Side-chain preferences of a minibinder directed at a RidA family protein

The target was a RidA family protein from Chloroflexota. The site addressed on it consisted mostly of loops, which presented prolines, small and branched hydrophobic side chains and exposed backbone, with an acidic residue on a neighbouring helix. The binder was a helical miniprotein of 93 residues.

Target sequence: MAGHTQVVKRNVSLEKELHVDVILSPAAPVPTSAYSQALRIGDLVVTSGYLGTHPDGSGVVPGGLEAEARQALTNIKHVLEAAGCSMADVIRINVSLTDVNRFANMDRICREFFRAPFPTRNTIGVKELWGGAQVGFDVWAIKRQSSTAEQ

Starting binder sequence: SGKTFKELAKILADIAKEALKEKLLTKKEYKKVMAALKYVKNNKDYDERTRKSLLRQIAEYVIKKARKNSKGVDKKTTDRVIKKLRKLIKEAQ

Computed backbone of the complex, before any changes:
């Protein structure tokens, strides 16, 4: 309870409860620029975009779009694990394709990593991705599906 | 704790080297650990608390891999390495 008759709420409780945790998994590419692999704020985890790059950062894996998709989601899986989450905690996935006609190939690989209830998904076509990559992903995850704030 | 990130990072590097020698880390895993540690050490934008948090996350990765690779490794050796890592994680709180 605030101790004032007319309380203008400040950001005190937000400052006390929110701490931004930087996430780092050695199993995923180490950042090389001004970004983090993921950030965790409470139960929320948001990742950077991931391409099908080798974990050592040495470029896009061979084998085409499906191999790239599998590696990219594997990179994300490792980052989520470092944040204390799993792919089952993913609520939103964003997909970037250099060729949207390859949707079915990408979707087949997503089915290897996700089970119902599936995350929400946005799939878009983009002009290009770094390093000649054909597909990229980023995700939002929440450790719990229901809000504990209702308690 | 009283240890700085620099002191804790040296300890983690030594444990990772021991883990490699004892085959609790593969060469590839060891290189990943050392690359992650180098990234944390060299990042000019992180404060001490963040560096320690990242160091704990790297140490947890080493524990996970040591357990996975422990088949065929002496149990006493595996337990010693994991115990050192858990102590390090506590000291990096």
């Amino acid at each position: 309870m605030a101790g004032h008759t007319q309380v203008v709420k400040r950001n005190v409780s937000l400052e006390k409860e929110l701490h931004v945790d930087v996430i780092l998994s050695p199993a995923a590419p180490v950042p090389t620029s001004a970004y983090s692999q993921a950030l965790r704020i409470g139960d929320l985890v948001v990742t950077s975009g991931y391409l099908g790059t080798h974990p050592d950062g040495s470029g896009v894996v061979p084998g085409g779009l499906e191999a790239e998709a599998r590696q990219a989601l594997t990179n994300i899986k490792h980052v989520l694990e470092a944040a204390g989450c799993s792919m089952a905690d993913v609520i939103r996935i964003n997909v970037s394709l250099t060729d949207v006609n390859r949707f079915a190939n990408m979707d087949r690989i997503c089915r290897e990593f996700f089970r119902a209830p599936f995350p929400t998904r946005n799939t878009i076509g983009v002009k290009e991705l770094w390093g000649g990559a054909q597909v990229g992903f980023d995700v939002w995850a929440i450790k719990r599906q229901s809000s504990t704030a209702e308690q | 704790s009283g240890k700085t990130f620099k002191e804790l990072a040296k300890i983690l590097a030594d444990i990772a080297k021991e883990a490699l020698k004892e085959k609790l880390l593969t060469k590839k895993e060891y290189k990943k650990v050392m690359a992650a540690l180098k990234y944390v050490k060299n990042n000019k934008d992180y404060d001490e608390r963040t560096r320690k948090s990242l160091l704990r996350q790297i140490a947890e990765y080493v524990i996970k891999k040591a357990r996975k690779n422990s088949k065929g490794v002496d149990k006493k050796t595996t337990d010693r390495v994991i115990k050192k890592l858990r102590k390090l994680i506590k000291e990096a709180q």

All structures were computed and each mutation's effect was inferred from the predicted interface, so nothing was measured. Each mutant was made from the best design so far, called the incumbent, and compared with it.

The starting binder met the target with its second and third helices. On helix 2, K32 and A36 rested against target P26, while Y39 covered target L24, V30 and P31. On helix 3, T50, L54, I58 and Y61 lay along the target loop between V22 and A27, Q57 hydrogen bonded to that loop's backbone, and K64 formed a salt bridge with target E81.

The first mutation, L54A in helix 3, was expected to hurt binding. The leucine had packed against target V22, whereas the alanine contacted target L24 instead. A lone methyl group probably covered too little of this hydrophobic stretch to replace the larger side chain, and leucine was retained.

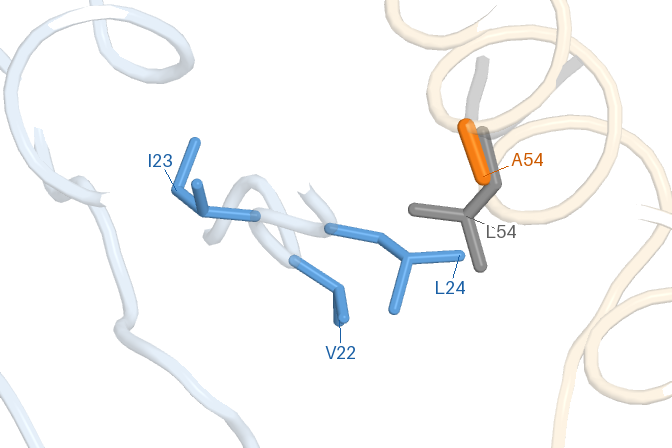
L54A beside target V22, I23 and L24, with the old side chain in gray, the new one in orange and target residues in blue. Throughout, dashed lines are the polar contacts of just the one model drawn; some don't hold up in repeat predictions, and the text doesn't count them.

T77V, in helix 4, was predicted to make little difference. Neither threonine nor the similarly sized valine kept a steady contact with the target, so exchanging a hydroxyl for a methyl group had no evident bearing on the interface. The starting design remained the incumbent.

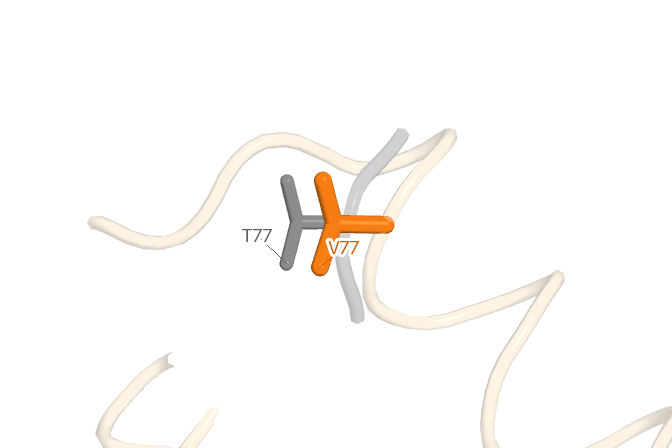
T77V, with no target residue close enough to be drawn.

The helix 3 mutation Y61Q was expected to hurt severely. The tyrosine had lain against target P26 and A27, and with glutamine the binder could no longer be placed with confidence. Aromatic rings pack well against proline, and a flexible polar amide was presumably a poor substitute for that flat surface.

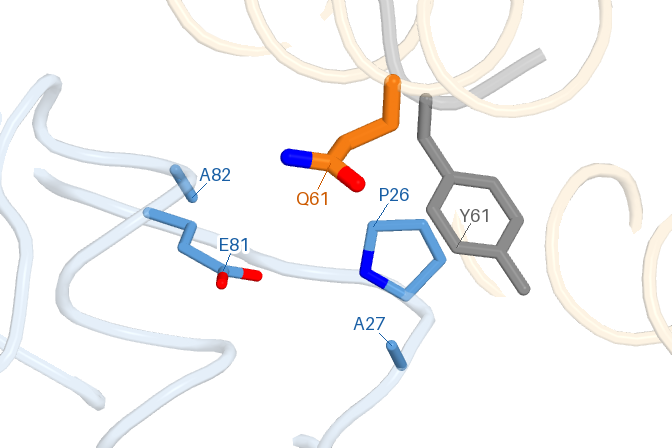
Y61Q with target P26, A27, E81 and A82.

For K64R, also in helix 3, predicted binding stayed about the same. The lysine's salt bridge to target E81 gave way to glancing contacts between the arginine and target E81 and A82, and binder I58 lost its packing on target L24. A positive charge near the glutamate may have been sufficient even without a well-formed pair. The mutation was not adopted.

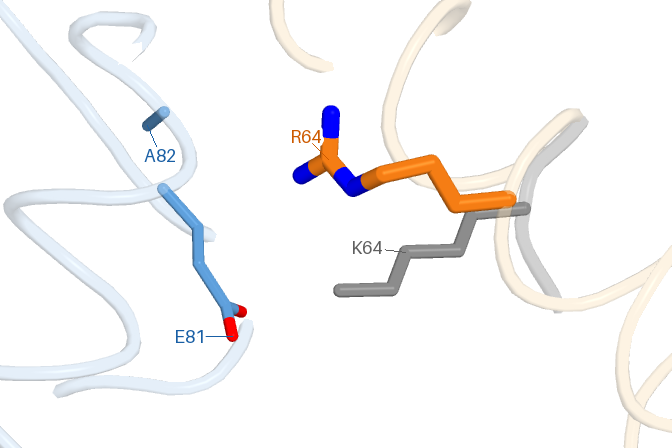
K64R with target E81 and A82.

I58Y was expected to do considerable harm. From the middle of helix 3, the isoleucine had packed against target L24 and P26, but the tyrosine mutant yielded no reliable arrangement of the complex. The likely explanation was that a space suited to a compact aliphatic side chain could not accommodate a long ring bearing a hydroxyl.

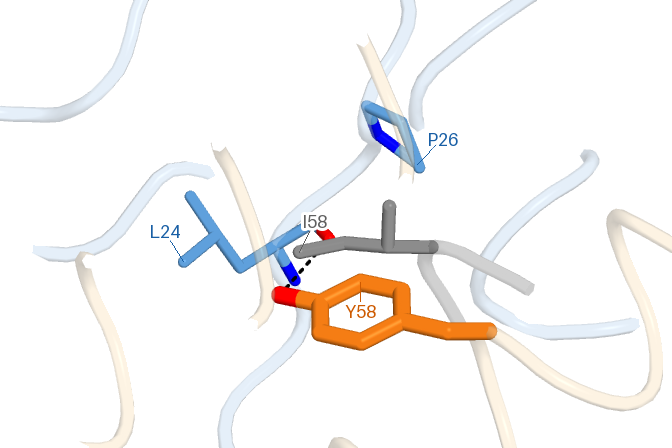
I58Y with target L24 and P26.

At the adjacent position, Q57W was expected to hurt greatly. The glutamine had hydrogen bonded to the backbone of target V22 and L24 while packing on I23, and the mutant's placement was uncertain. A glutamine amide can both donate and accept hydrogen bonds, which suits an exposed backbone. Tryptophan, much bulkier and with only a donor, probably could not reproduce that pairing.

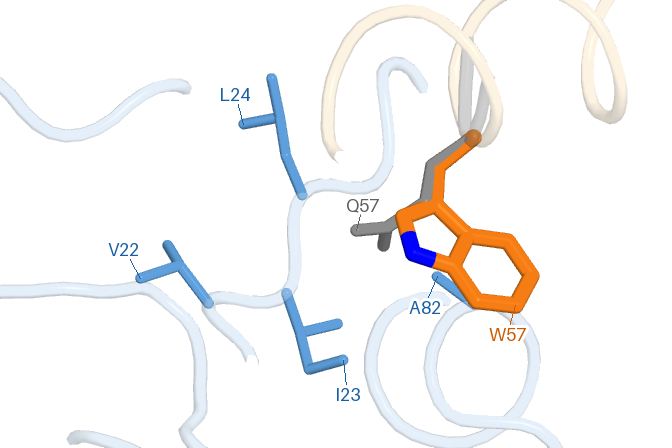
Q57W, laid onto the incumbent's pose, with target V22, I23, L24 and A82.

In helix 2, Y39E brought a large predicted loss of binding. The tyrosine had spanned target L24, V30 and P31, whereas the glutamate mutant had no dependable docked position. The mutation removed a broad ring and offered a charge to a nonpolar patch, and either change could have contributed.

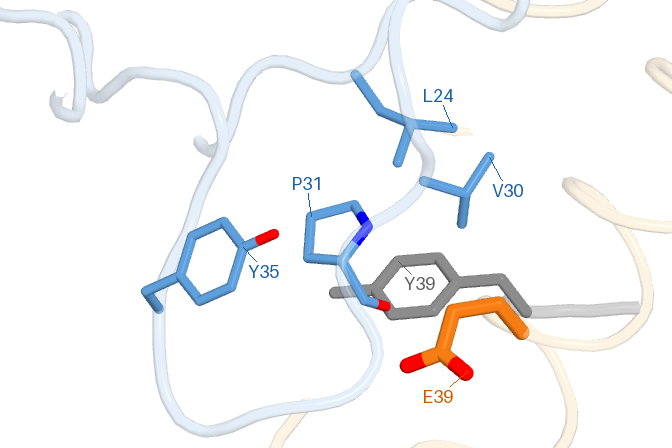
Y39E with target L24, V30, P31 and Y35.

The mutant K64Y was expected to hurt the interaction. Where the lysine had paired with target E81, the tyrosine made no lasting contact. Taken with the tolerated arginine, this suggested that the position benefited from a positive charge near the glutamate, which an aromatic side chain could not supply.

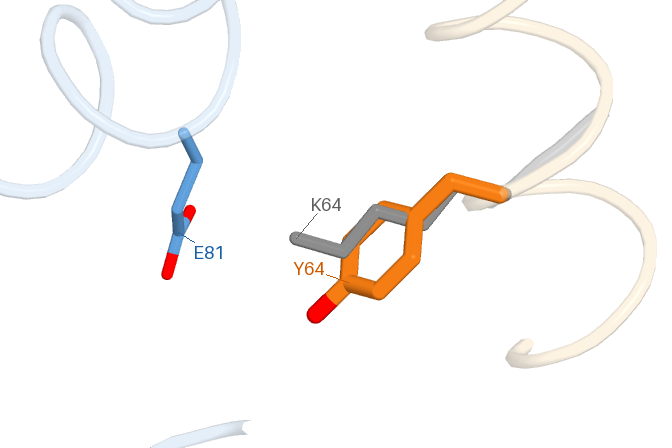
K64Y with target E81.

Removing a helix 2 side chain altogether, in Y39G, was expected to hurt badly. With no ring to cover target L24, V30 and P31, the complex could not be modelled confidently. Because glycine introduced no charge, lost packing was the simplest explanation shared with Y39E, although glycine may also have loosened the helix.

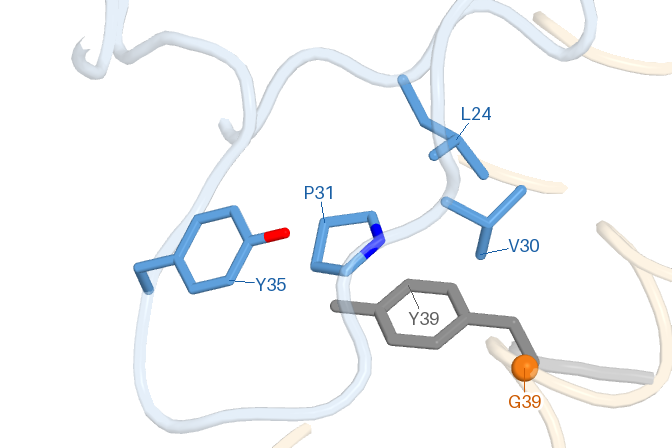
Y39G with target L24, V30, P31 and Y35.

V40L, one residue further along helix 2, was expected to hurt. The valine had only grazed target L24, and the leucine held no steady contact. So small a difference did not readily explain the result, and the starting design was still the incumbent.

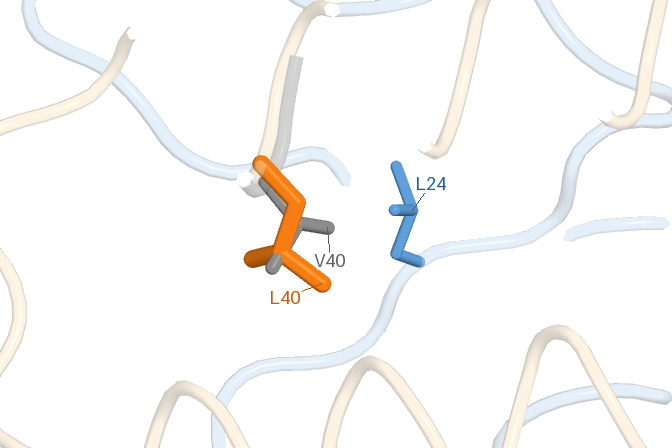
V40L with target L24.

A35I, also in helix 2, was expected to help. The alanine had scarcely reached target V30, whereas the isoleucine packed against it, and binder K32 gained a contact with target P55. The larger branched side chain appeared to fill spare room at the edge of the hydrophobic patch. This mutant became the incumbent.

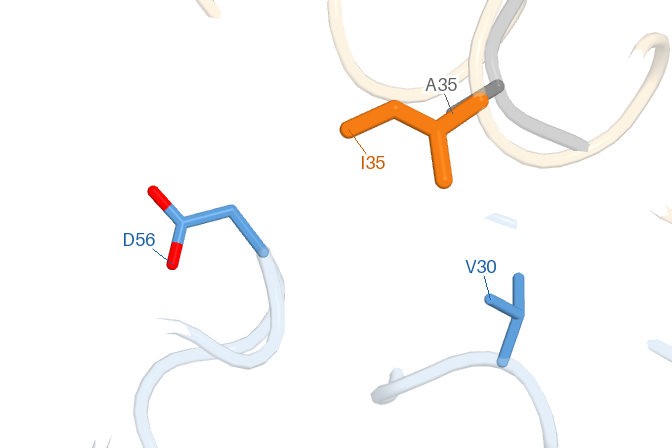
A35I with target V30 and D56.

On that background, the helix 3 mutation R51K was expected to help binding. Neither arginine nor lysine touched the target consistently, but Y46, in a binder loop, acquired a hydrogen bond to target S36. Any benefit was therefore probably indirect, perhaps through a shift of that loop, and the contacts did not show how it arose. R51K was carried forward with A35I.

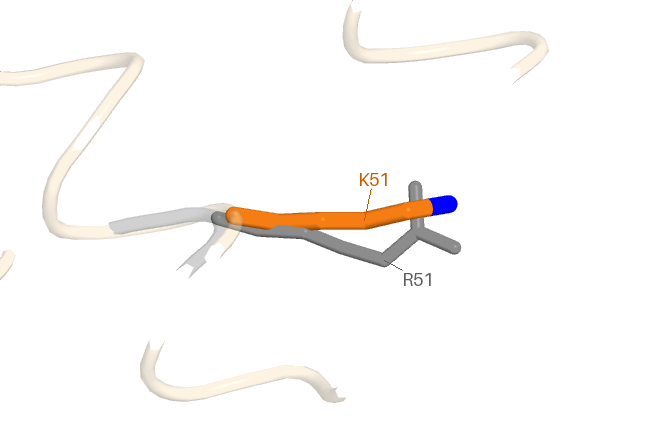
R51K, with no target residue near enough to be shown.

Y39E was then made in the incumbent carrying both mutations, where it was expected to hurt severely. The tyrosine had still covered target L24, V30 and P31, and its replacement again left the binder's position unresolved. The gains elsewhere had apparently not made this ring dispensable.

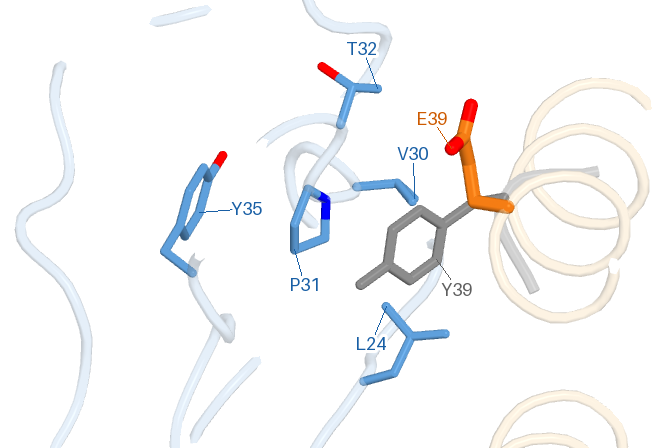
Y39E with target L24, V30, P31, T32 and Y35.

L54F was expected neither to help nor to hurt. In the incumbent, this helix 3 leucine now packed on both V22 and L24 of the target, and phenylalanine kept the same partners. Set beside L54A, the result suggested a need for hydrophobic bulk with some freedom of shape. Leucine stayed in place.

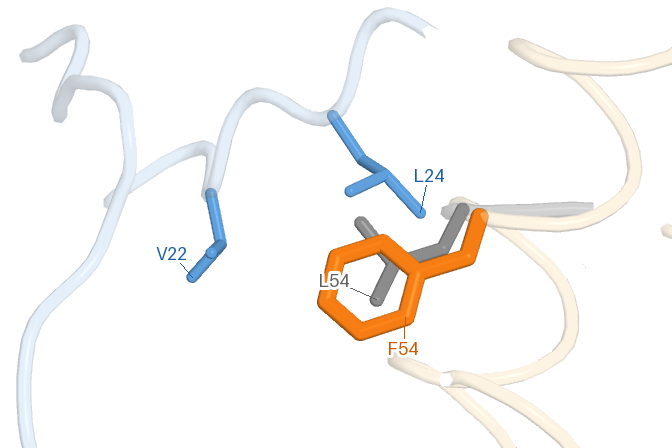
L54F with target V22 and L24.

The helix 2 mutation K32L was expected to help. The lysine had packed against target P26 and P55, and the leucine preserved both contacts while adding one with target D56. Since the lysine had formed no salt bridge with the target, it had probably served mainly as a hydrocarbon chain, a role that leucine could fill better between two prolines. K32L joined A35I and R51K in the incumbent.

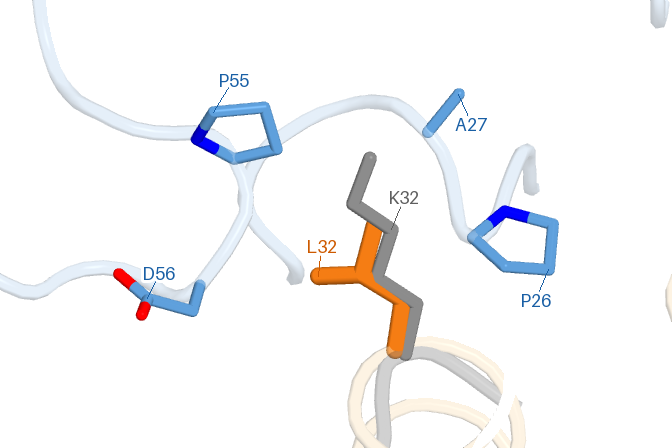
K32L with target P26, A27, P55 and D56.

One helical turn away, A36L was expected to hurt greatly. The alanine had sat directly against target P26, and no trustworthy placement emerged for the leucine mutant. The helix probably approached the proline too closely here to admit a larger side chain, in contrast to neighbouring position 35. Alanine was kept.

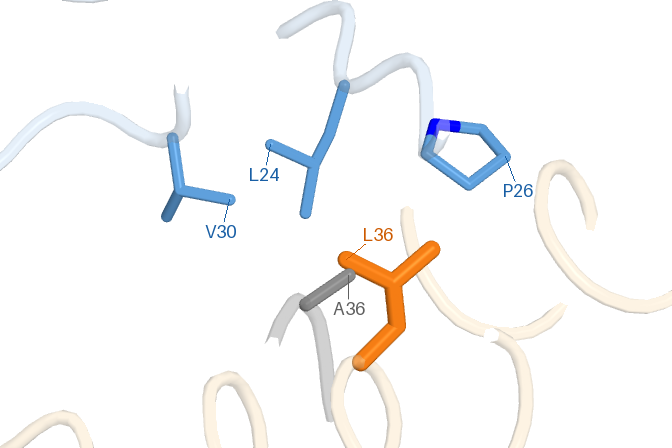
A36L with target L24, P26 and V30.

The best design overall thus carried K32L, A35I and R51K. Its interface was modelled with confidence, and it was predicted to bind far better than the starting design.

Final binder sequence: SGKTFKELAKILADIAKEALKEKLLTKKEYKLVMIALKYVKNNKDYDERTKKSLLRQIAEYVIKKARKNSKGVDKKTTDRVIKKLRKLIKEAQ

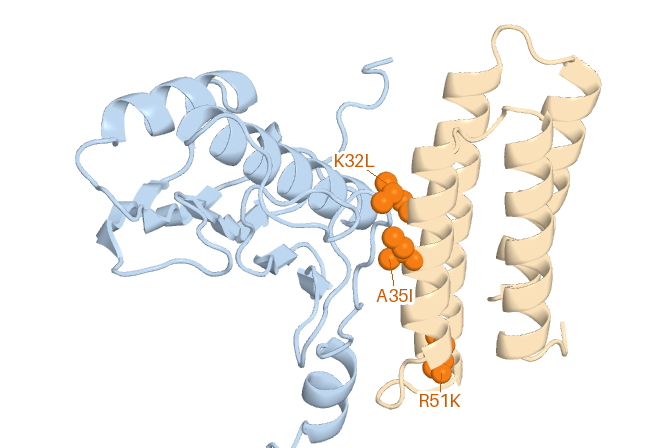
The whole final complex, with the target in pale blue, the binder in pale orange and the side chains changed by K32L, A35I and R51K as orange spheres.

Taken together, the predictions favored a binder that covered the target loop from V22 to P31 with closely fitted nonpolar side chains while hydrogen bonding to its backbone. The binder positions that carried this interface were Y39, with a ring over target L24, V30 and P31; Y61, with a ring against target P26 and A27; I58, with a compact aliphatic group on target L24 and P26; A36, with a small side chain against target P26; and Q57, with an amide directed at the backbone of target V22 and L24.

Around that core, the models preferred leucine at binder position 32 and isoleucine at 35, which extended packing towards target V30, P55 and D56. They accepted leucine or phenylalanine at 54 and lysine or arginine at 64, near target E81, and favored lysine over arginine at 51 without any steady direct contact. The final model also paired binder K31 with target D56 and binder Y46 with target S36, although neither position was mutated. The changes to avoid, according to the predictions, were stripping the rings from 39 or 61, placing bulkier residues at 36, 57 or 58, shrinking 54 to alanine, lengthening 40 to leucine, and exchanging the positive charge at 64 for tyrosine.